Mutating a nanobody against an Edaphobacter DUF3592 protein

The target is a DUF3592 domain-containing protein from Edaphobacter sp.

Target sequence: MAGLVLDVLIEYLCRGITLMIRSIRSMKWPTTNAKVTGSERTSFACEVARISFSYKVADILYEGKQVVPFWSRNSAEQYVRFREPGTTVMVRVNPEDPGKSFLLDRVVSPGAGR

Starting nanobody, numbered sequentially: QVQLVESGGGSVQAGGSLRLSCAASGNISSINTMGWFRQAPGKEREGVAALRLSNGYPYYADSVKGRFTVSLDNAKNTVYLQMNSLKPEDTALYYCAARKPPYGSPILSPSSYDYWGQGTQVTVSA

Modelled complex:
């Protein structure tokens, strides 16, 4: 029991720190709209939402992915539910490497995929 | 690694339809996207359509939107390209391709794909 709770905590913190570092590294990148192409919840040590999205830079279509950790299944399910494929979201895109992106938490058109 | 086998090519008159199939075998769990590319004589290979394997989400080149449909049969590990309202300019050698993670590469660029089939000829006569 204690070992399982510790595994969940470590996984949650590691993924959260990874996201924080990526958020800081991307702070100066310009934003653009992206379309969610995949939205799944998985349960390993902790709950995670896996969001895939597509965006265009200079008429070239790119795809990005972000893994967001959650402590509870309900929170992860809610995050995924509001980001169905087709939903418009905002992302930051590296202007020097358009294949690198960071998903912002804001949903631009939450009703697009319902 | 991953082997891709296309089928369904042939000759058809303009306005006709064809359905291409691409069967994937080998280490299927290593790929995340399958796509269709085509190369007409004297032209560069171009992306036509692609499909995200985890959920079947499709991507299309603007030139084929509304006419072509890509779909997935998970049970057979087979991707289809339904081509309707065919035009003579759709004449080309059509290739199936697959790519591995990571994300961040252009979806309809030939350089983003790791595995390729041998190609199947589609000929559309006026």
């Amino acid at each position: 029991m204690a070992g399982l709770v510790l595994d969940v905590l470590i996984e949650y913190l590691c993924r959260g720190i990874t996201l924080m570092i990526r958020s800081i590294r991307s702070m100066k990148w310009p934003t653009t709209n992206a379309k969610v192409t995949g939205s799944e919840r998985t349960s390993f040590a902790c709950e995670v939402a896996r969001i895939s999205f597509s965006y265009k830079v200079a008429d070239i279509l790119y795809e990005g992915k972000q893994v967001v950790p959650f402590w509870s299944r309900n929170s992860a399910e809610q995050y995924v539910r509001f980001r169905e494929p087709g939903t418009t979201v905002m992302v930051r895109v590296n202007p020097e490497d358009p294949g690198k992106s960071f998903l912002l938490d804001r949903v631009v058109s939450p009703g697009a995929g319902r | 690694q991953v082997q891709l086998v296309e089928s369904g090519g042939g000759s058809v008159q303009a306005g006709g339809s064809l359905r291409l199939s691409c069967a994937a075998s080998g280490n299927i769990s290593s790929i995340n996207t399958m796509g269709w590319f085509r190369q007409a004589p004297g032209k560069e290979r171009e992306g036509v359509a692609a499909l995200r394997l985890s959920n079947g989400y499709p991507y299309y080149a603007d030139s084929v939107k509304g006419r072509f449909t890509v779909s997935l049969d998970n049970a057979k590990n087979t991707v289809y390209l339904q081509m309707n309202s065919l035009k003579p300019e759709d004449t080309a050698l059509y290739y199936c391709a697959a790519r591995k993670p990571p994300y961040g590469s252009p979806i309809l660029s030939p350089s983003s794909y790791d595995y390729w089939g041998q190609g199947t000829q589609v000929t559309v006569s006026a």

Nothing here is measured experimentally; all structures and binding effects are computational predictions.

Q: Is the N55E/P106R mutant predicted to bind more strongly than its parent, the starting nanobody?

A: No, far more weakly. In the parent, Asn55 in CDR2 hydrogen-bonds to the backbone of target Thr37, and Pro106 in CDR3 rests against target Ile60 and Tyr62. With both replaced by long, charged residues, the nanobody has no reliable placement. Either mutation could be responsible.

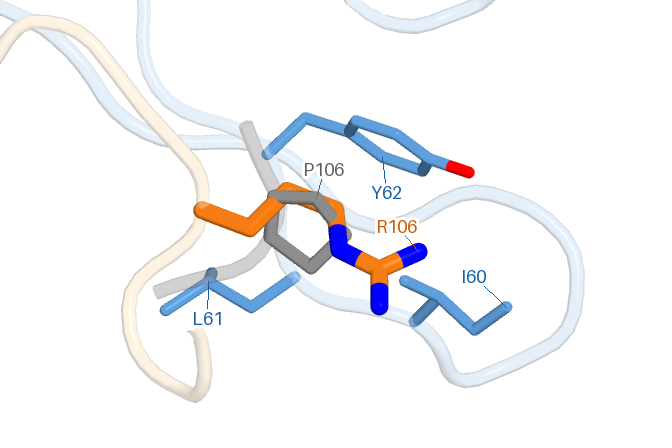
P106R beside target Ile60, Leu61 and Tyr62, with the old side chain gray, the new one orange and target residues blue. In every panel, a dashed line is a polar contact in that particular model; the discussion ignores those that don't recur across predictions.

Q: Is I107H a gain, a loss or neutral for predicted binding?

A: A large loss. Ile107 in CDR3 forms a backbone hydrogen bond with target Leu61 and nestles against Leu61, Tyr62 and Glu63. Histidine's polar ring probably fits this spot poorly, and the modelled complex becomes uncertain.

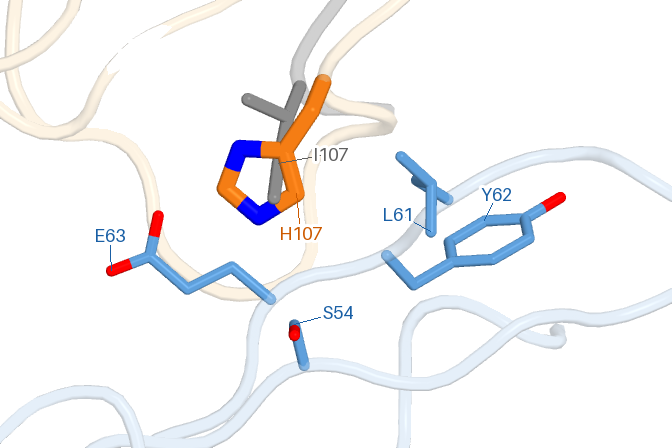
I107H with target Leu61, Tyr62 and Glu63.

Q: Does R52I/I107L retain, exceed or fall short of the parent's predicted binding?

A: It falls far short, with no dependable binding position. Arg52 in CDR2 forms salt bridges with target Glu40 and Glu63 and a hydrogen bond to target Ser52, none of which isoleucine's side chain can supply. Leucine keeps position 107 hydrophobic, but its own effect cannot be separated.

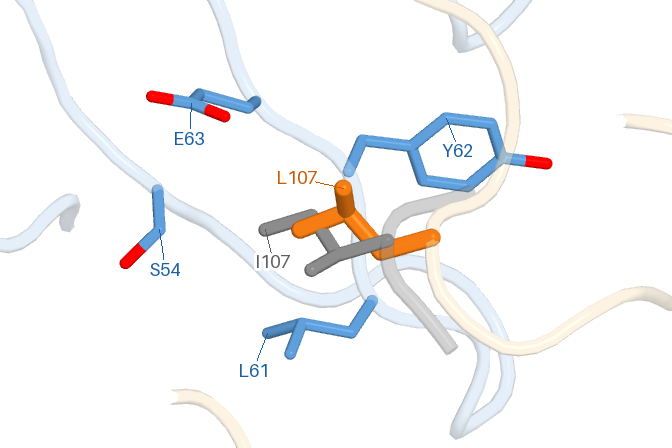
I107L with target Leu61, Tyr62 and Glu63.

Q: What impact does Y57Q have on computed binding strength?

A: It decreases sharply. Tyr57 in CDR2 lies against target Thr37 and Pro85. Flexible, polar glutamine likely cannot replace that broad ring surface, and the docking becomes unreliable.

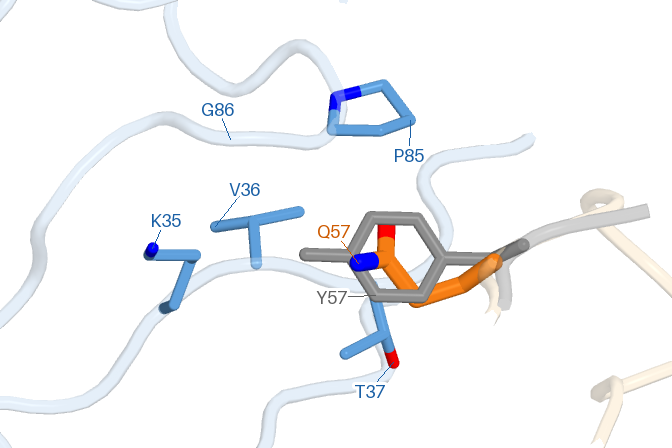
Y57Q, overlaid on the parent's pose, near target Thr37 and Pro85.

Q: Does R52K/N55P/G104S hurt predicted binding?

A: Yes, badly, and no clear pose emerges. Lysine keeps Arg52's charge but lacks its forked hydrogen-bonding tip, while proline removes the Asn55 amide that meets target Thr37. Serine adds a side chain at CDR3's Gly104, whose backbone bonds to that of target Glu63. Any of these could contribute.

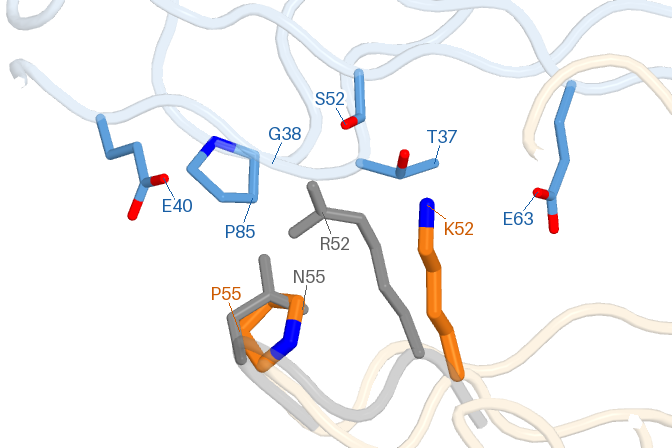
R52K and N55P near target Thr37, Glu40, Ser52 and Glu63.

Q: Is S54Q/Y57F/P106H expected to be a stronger binder?

A: No, a much weaker one, with an uncertain pose. Glutamine lengthens the nanobody's Ser54, which hydrogen-bonds to target Glu40. Phenylalanine keeps Tyr57's ring without its hydroxyl, and histidine replaces the rigid proline beside target Ile60 and Tyr62. The blame cannot be divided among them.

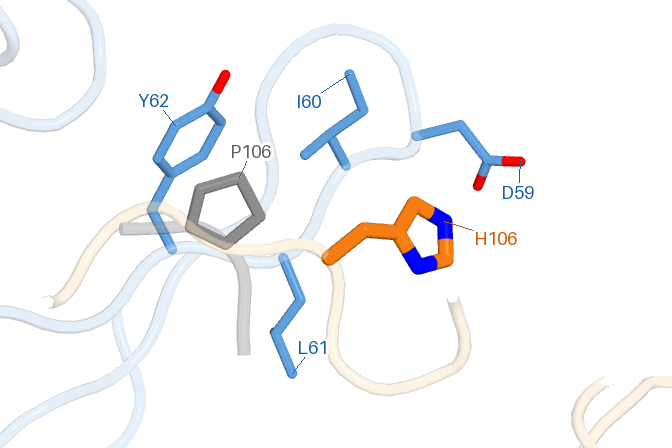
P106H beside target Ile60, Leu61 and Tyr62.

Q: How would you label G104T for predicted binding: gain, loss or neutral?

A: A heavy loss. Threonine could in principle keep Gly104's backbone bond to target Glu63, yet the model no longer settles on a complex. The loop probably needs glycine's small size or backbone freedom here.

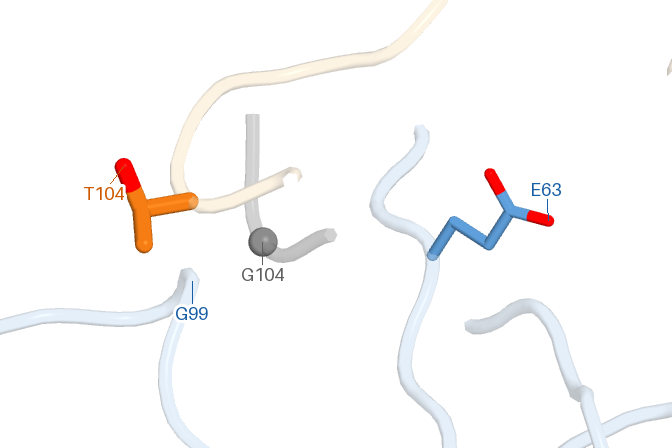
G104T with target Glu63 and Gly99.

Q: Does N32H match, exceed or fall short of the parent's computed binding?

A: It exceeds it. Asn32 in CDR1 has no consistent contact with the target, whereas histidine just reaches target Glu63. A ring able to donate a hydrogen bond plausibly suits this acidic neighbor, although the contact is faint. This mutant becomes the parent.

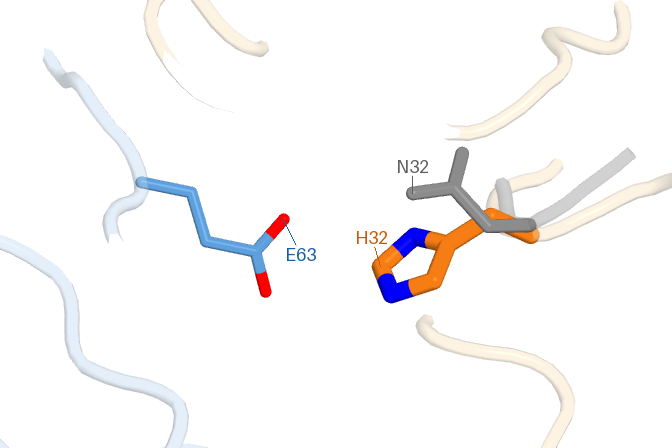
N32H with target Glu63.

Q: How does Y59M/G104F affect predicted binding strength?

A: It drops steeply, and the pose is in doubt. The nanobody's Tyr59 in CDR2 leans on target Thr37 and Leu61 and hydrogen-bonds to Glu63. Methionine offers neither ring nor hydroxyl. Phenylalanine also displaces the sensitive Gly104, which might alone explain the drop.

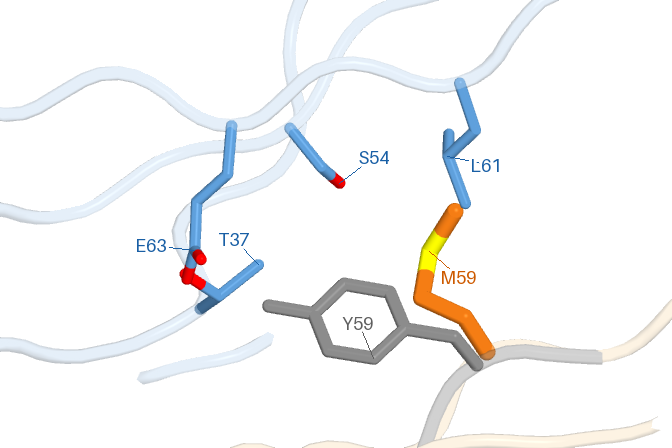
Y59M, overlaid on the parent's pose, near target Thr37, Leu61 and Glu63.

Q: Is R52L/G104I/P106K expected to hurt binding?

A: Yes, severely, leaving no trustworthy pose. Leucine cannot form Arg52's salt bridges, isoleucine may crowd Gly104's approach to target Glu63, and lysine replaces the proline against target Ile60 and Tyr62. Their separate costs are unknown.

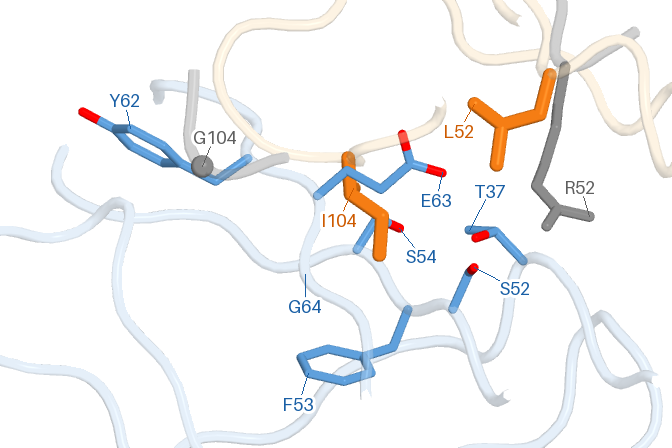
G104I and R52L, overlaid on the parent's pose, near target Ser52, Tyr62 and Glu63.

Q: Does R52S/N55G/G104L make a stronger binder in the model?

A: No, a far weaker one that cannot be placed with confidence. Shortening the two CDR2 residues removes the groups reaching target Glu40, Glu63 and Thr37, while leucine adds bulk at Gly104. This fits earlier results without isolating a cause.

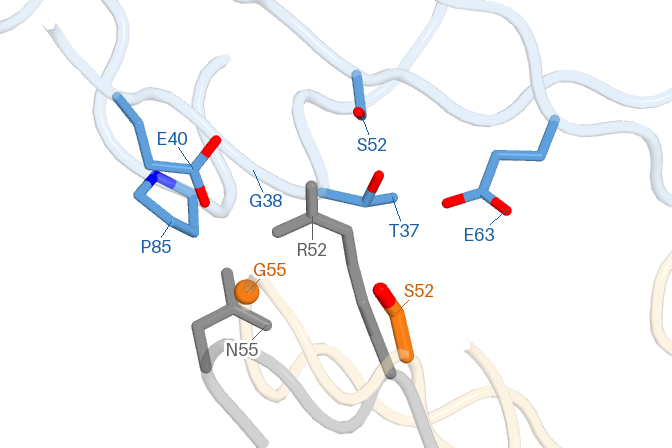
R52S and N55G near target Thr37, Glu40, Ser52 and Glu63.

Q: Is S54A/L108F/D114N a predicted gain, a loss or neutral?

A: A gain. In this parent, Ser54 only grazes target Glu40, so alanine gives up little by losing that contact. In CDR3, Phe108 brushes target Leu61, where Leu108 had no regular contact, perhaps adding some hydrophobic surface. Position 114 stays clear of the target as either residue. None earns individual credit, and all three are carried forward.

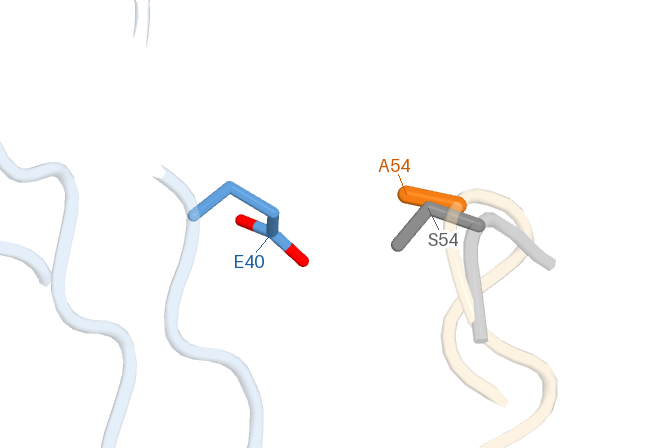
S54A with target Glu40.

Q: Does S105G/I107Y retain, exceed or fall short of the parent's modelled binding?

A: It falls far short, and its placement is unclear. Ser105 in CDR3 lightly contacts target Tyr62 and Glu63, and glycine may loosen the loop. Tyrosine may be too large for Ile107's seat against target Leu61, though the two effects are entangled.

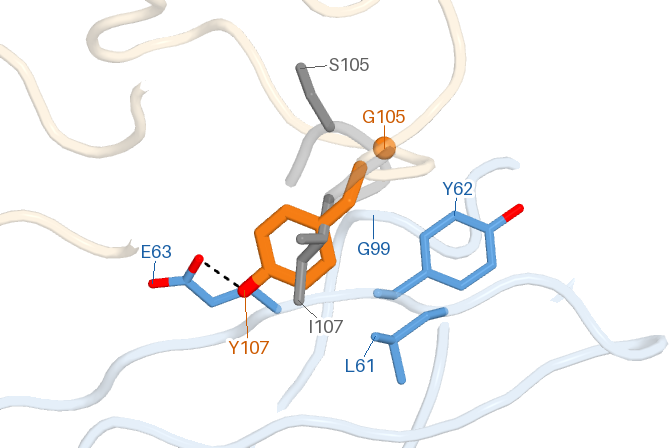
I107Y and S105G near target Leu61, Tyr62 and Glu63.

Q: What does P102S/S112T do to predicted binding strength?

A: It increases. Neither CDR3 position holds a lasting target contact before or after, and the nanobody's Tyr59 even loses a hydrogen bond to target Thr37. The contacts do not explain the gain, though a change in loop shape is possible. Both mutations join the parent.

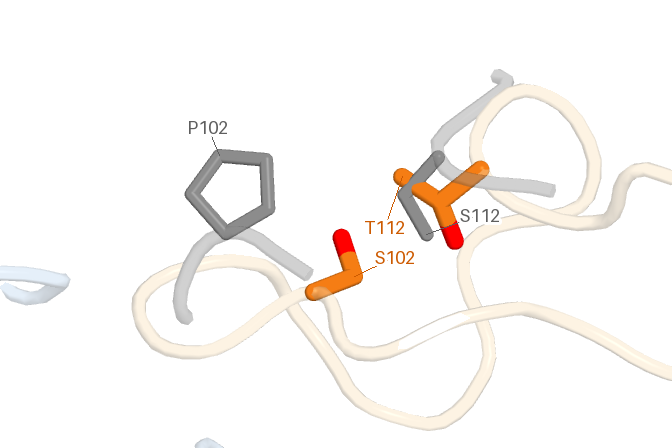
P102S and S112T, with no target residue near enough to draw.

Q: Does H32N/A54S/P106K hurt computed binding?

A: Yes, it hurts. The parent's His32 now hydrogen-bonds to target Glu63, while asparagine merely skims target Lys65. The restored Ser54 grazes target Glu40, and Lys106 keeps proline's contacts with target Ile60 and Tyr62, so the pose can survive without that proline.

Elsewhere, the nanobody's Arg99 gains a salt bridge and its Ser105 a backbone bond, both to target Glu63, but its Tyr103 loses contact with target Glu63 and Gly64. Losing histidine plausibly contributes, though it is not isolated here. The parent is kept.

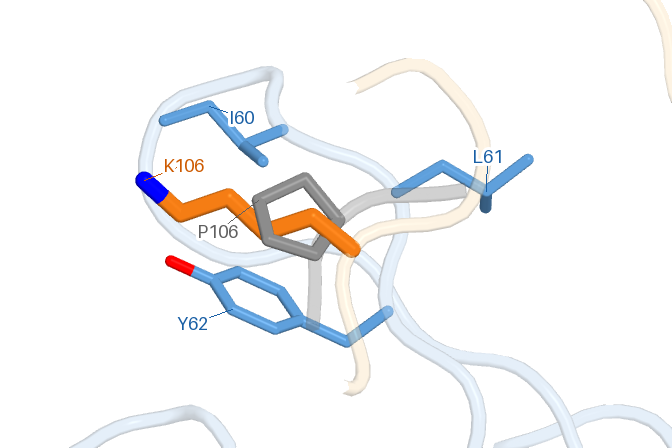
P106K beside target Ile60, Leu61 and Tyr62.

Q: Is I107S predicted to be a stronger binder?

A: No, it is far weaker. Serine keeps neither Ile107's backbone bond to target Leu61 nor its contacts with Leu61, Tyr62 and Glu63. The nanobody shifts, losing the hydrogen bonds from its His32 to target Glu63 and its Arg52 to target Ser52. Isoleucine's hydrophobic bulk seems to anchor the arrangement.

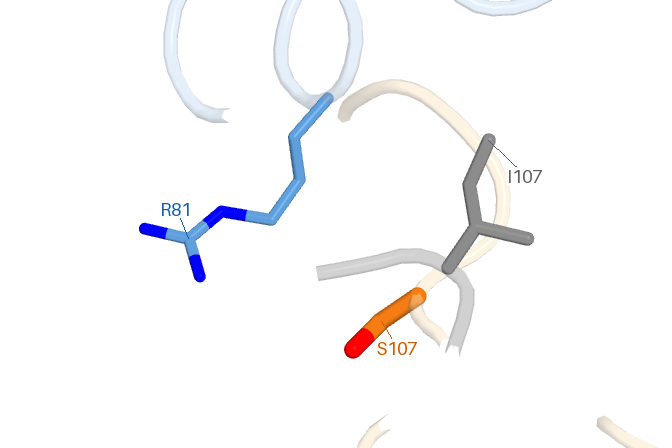
I107S near target Arg81, with the parent overlaid on the mutant's pose.

The best design overall carries N32H, S54A, P102S, L108F, S112T and D114N. It has a confidently modelled interface and is predicted to bind far better than the starting nanobody.

Final sequence: QVQLVESGGGSVQAGGSLRLSCAASGNISSIHTMGWFRQAPGKEREGVAALRLANGYPYYADSVKGRFTVSLDNAKNTVYLQMNSLKPEDTALYYCAARKPSYGSPIFSPSTYNYWGQGTQVTVSA

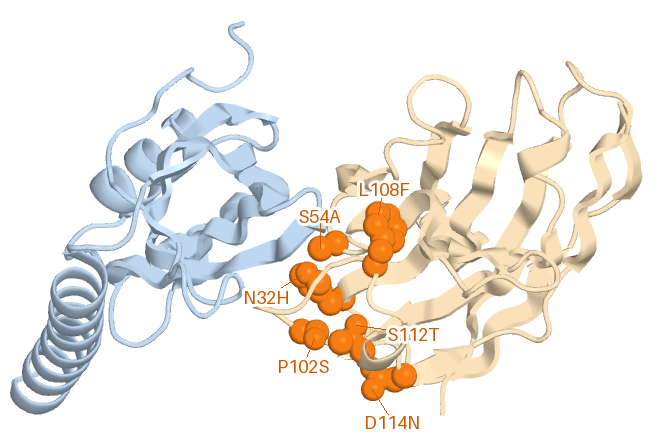
The final complex, with the target pale blue, the nanobody pale orange and the mutated side chains as orange spheres.

The predictions favor a CDR3 that pairs backbone to backbone with the target strand from Ile60 to Lys65. That means glycine at 104, where even threonine is costly, and isoleucine at 107, which outperforms both histidine and serine. The nanobody's Tyr103 and Pro106 add side-chain contact along this strand.

In CDR2, they favor Tyr57's ring against target Thr37 and Pro85. The best design also keeps Arg52 paired with target Glu40, Asn55 bonded to the Thr37 backbone, and Tyr59 bonded to target Glu63, although these three were only mutated alongside others. In CDR1, histidine at 32 is preferred as another partner for Glu63.

Avoid adding bulk at 104, making 107 polar or removing the ring at 57. The predicted gains come from positions with little or no target contact, with the central contact residues left in place.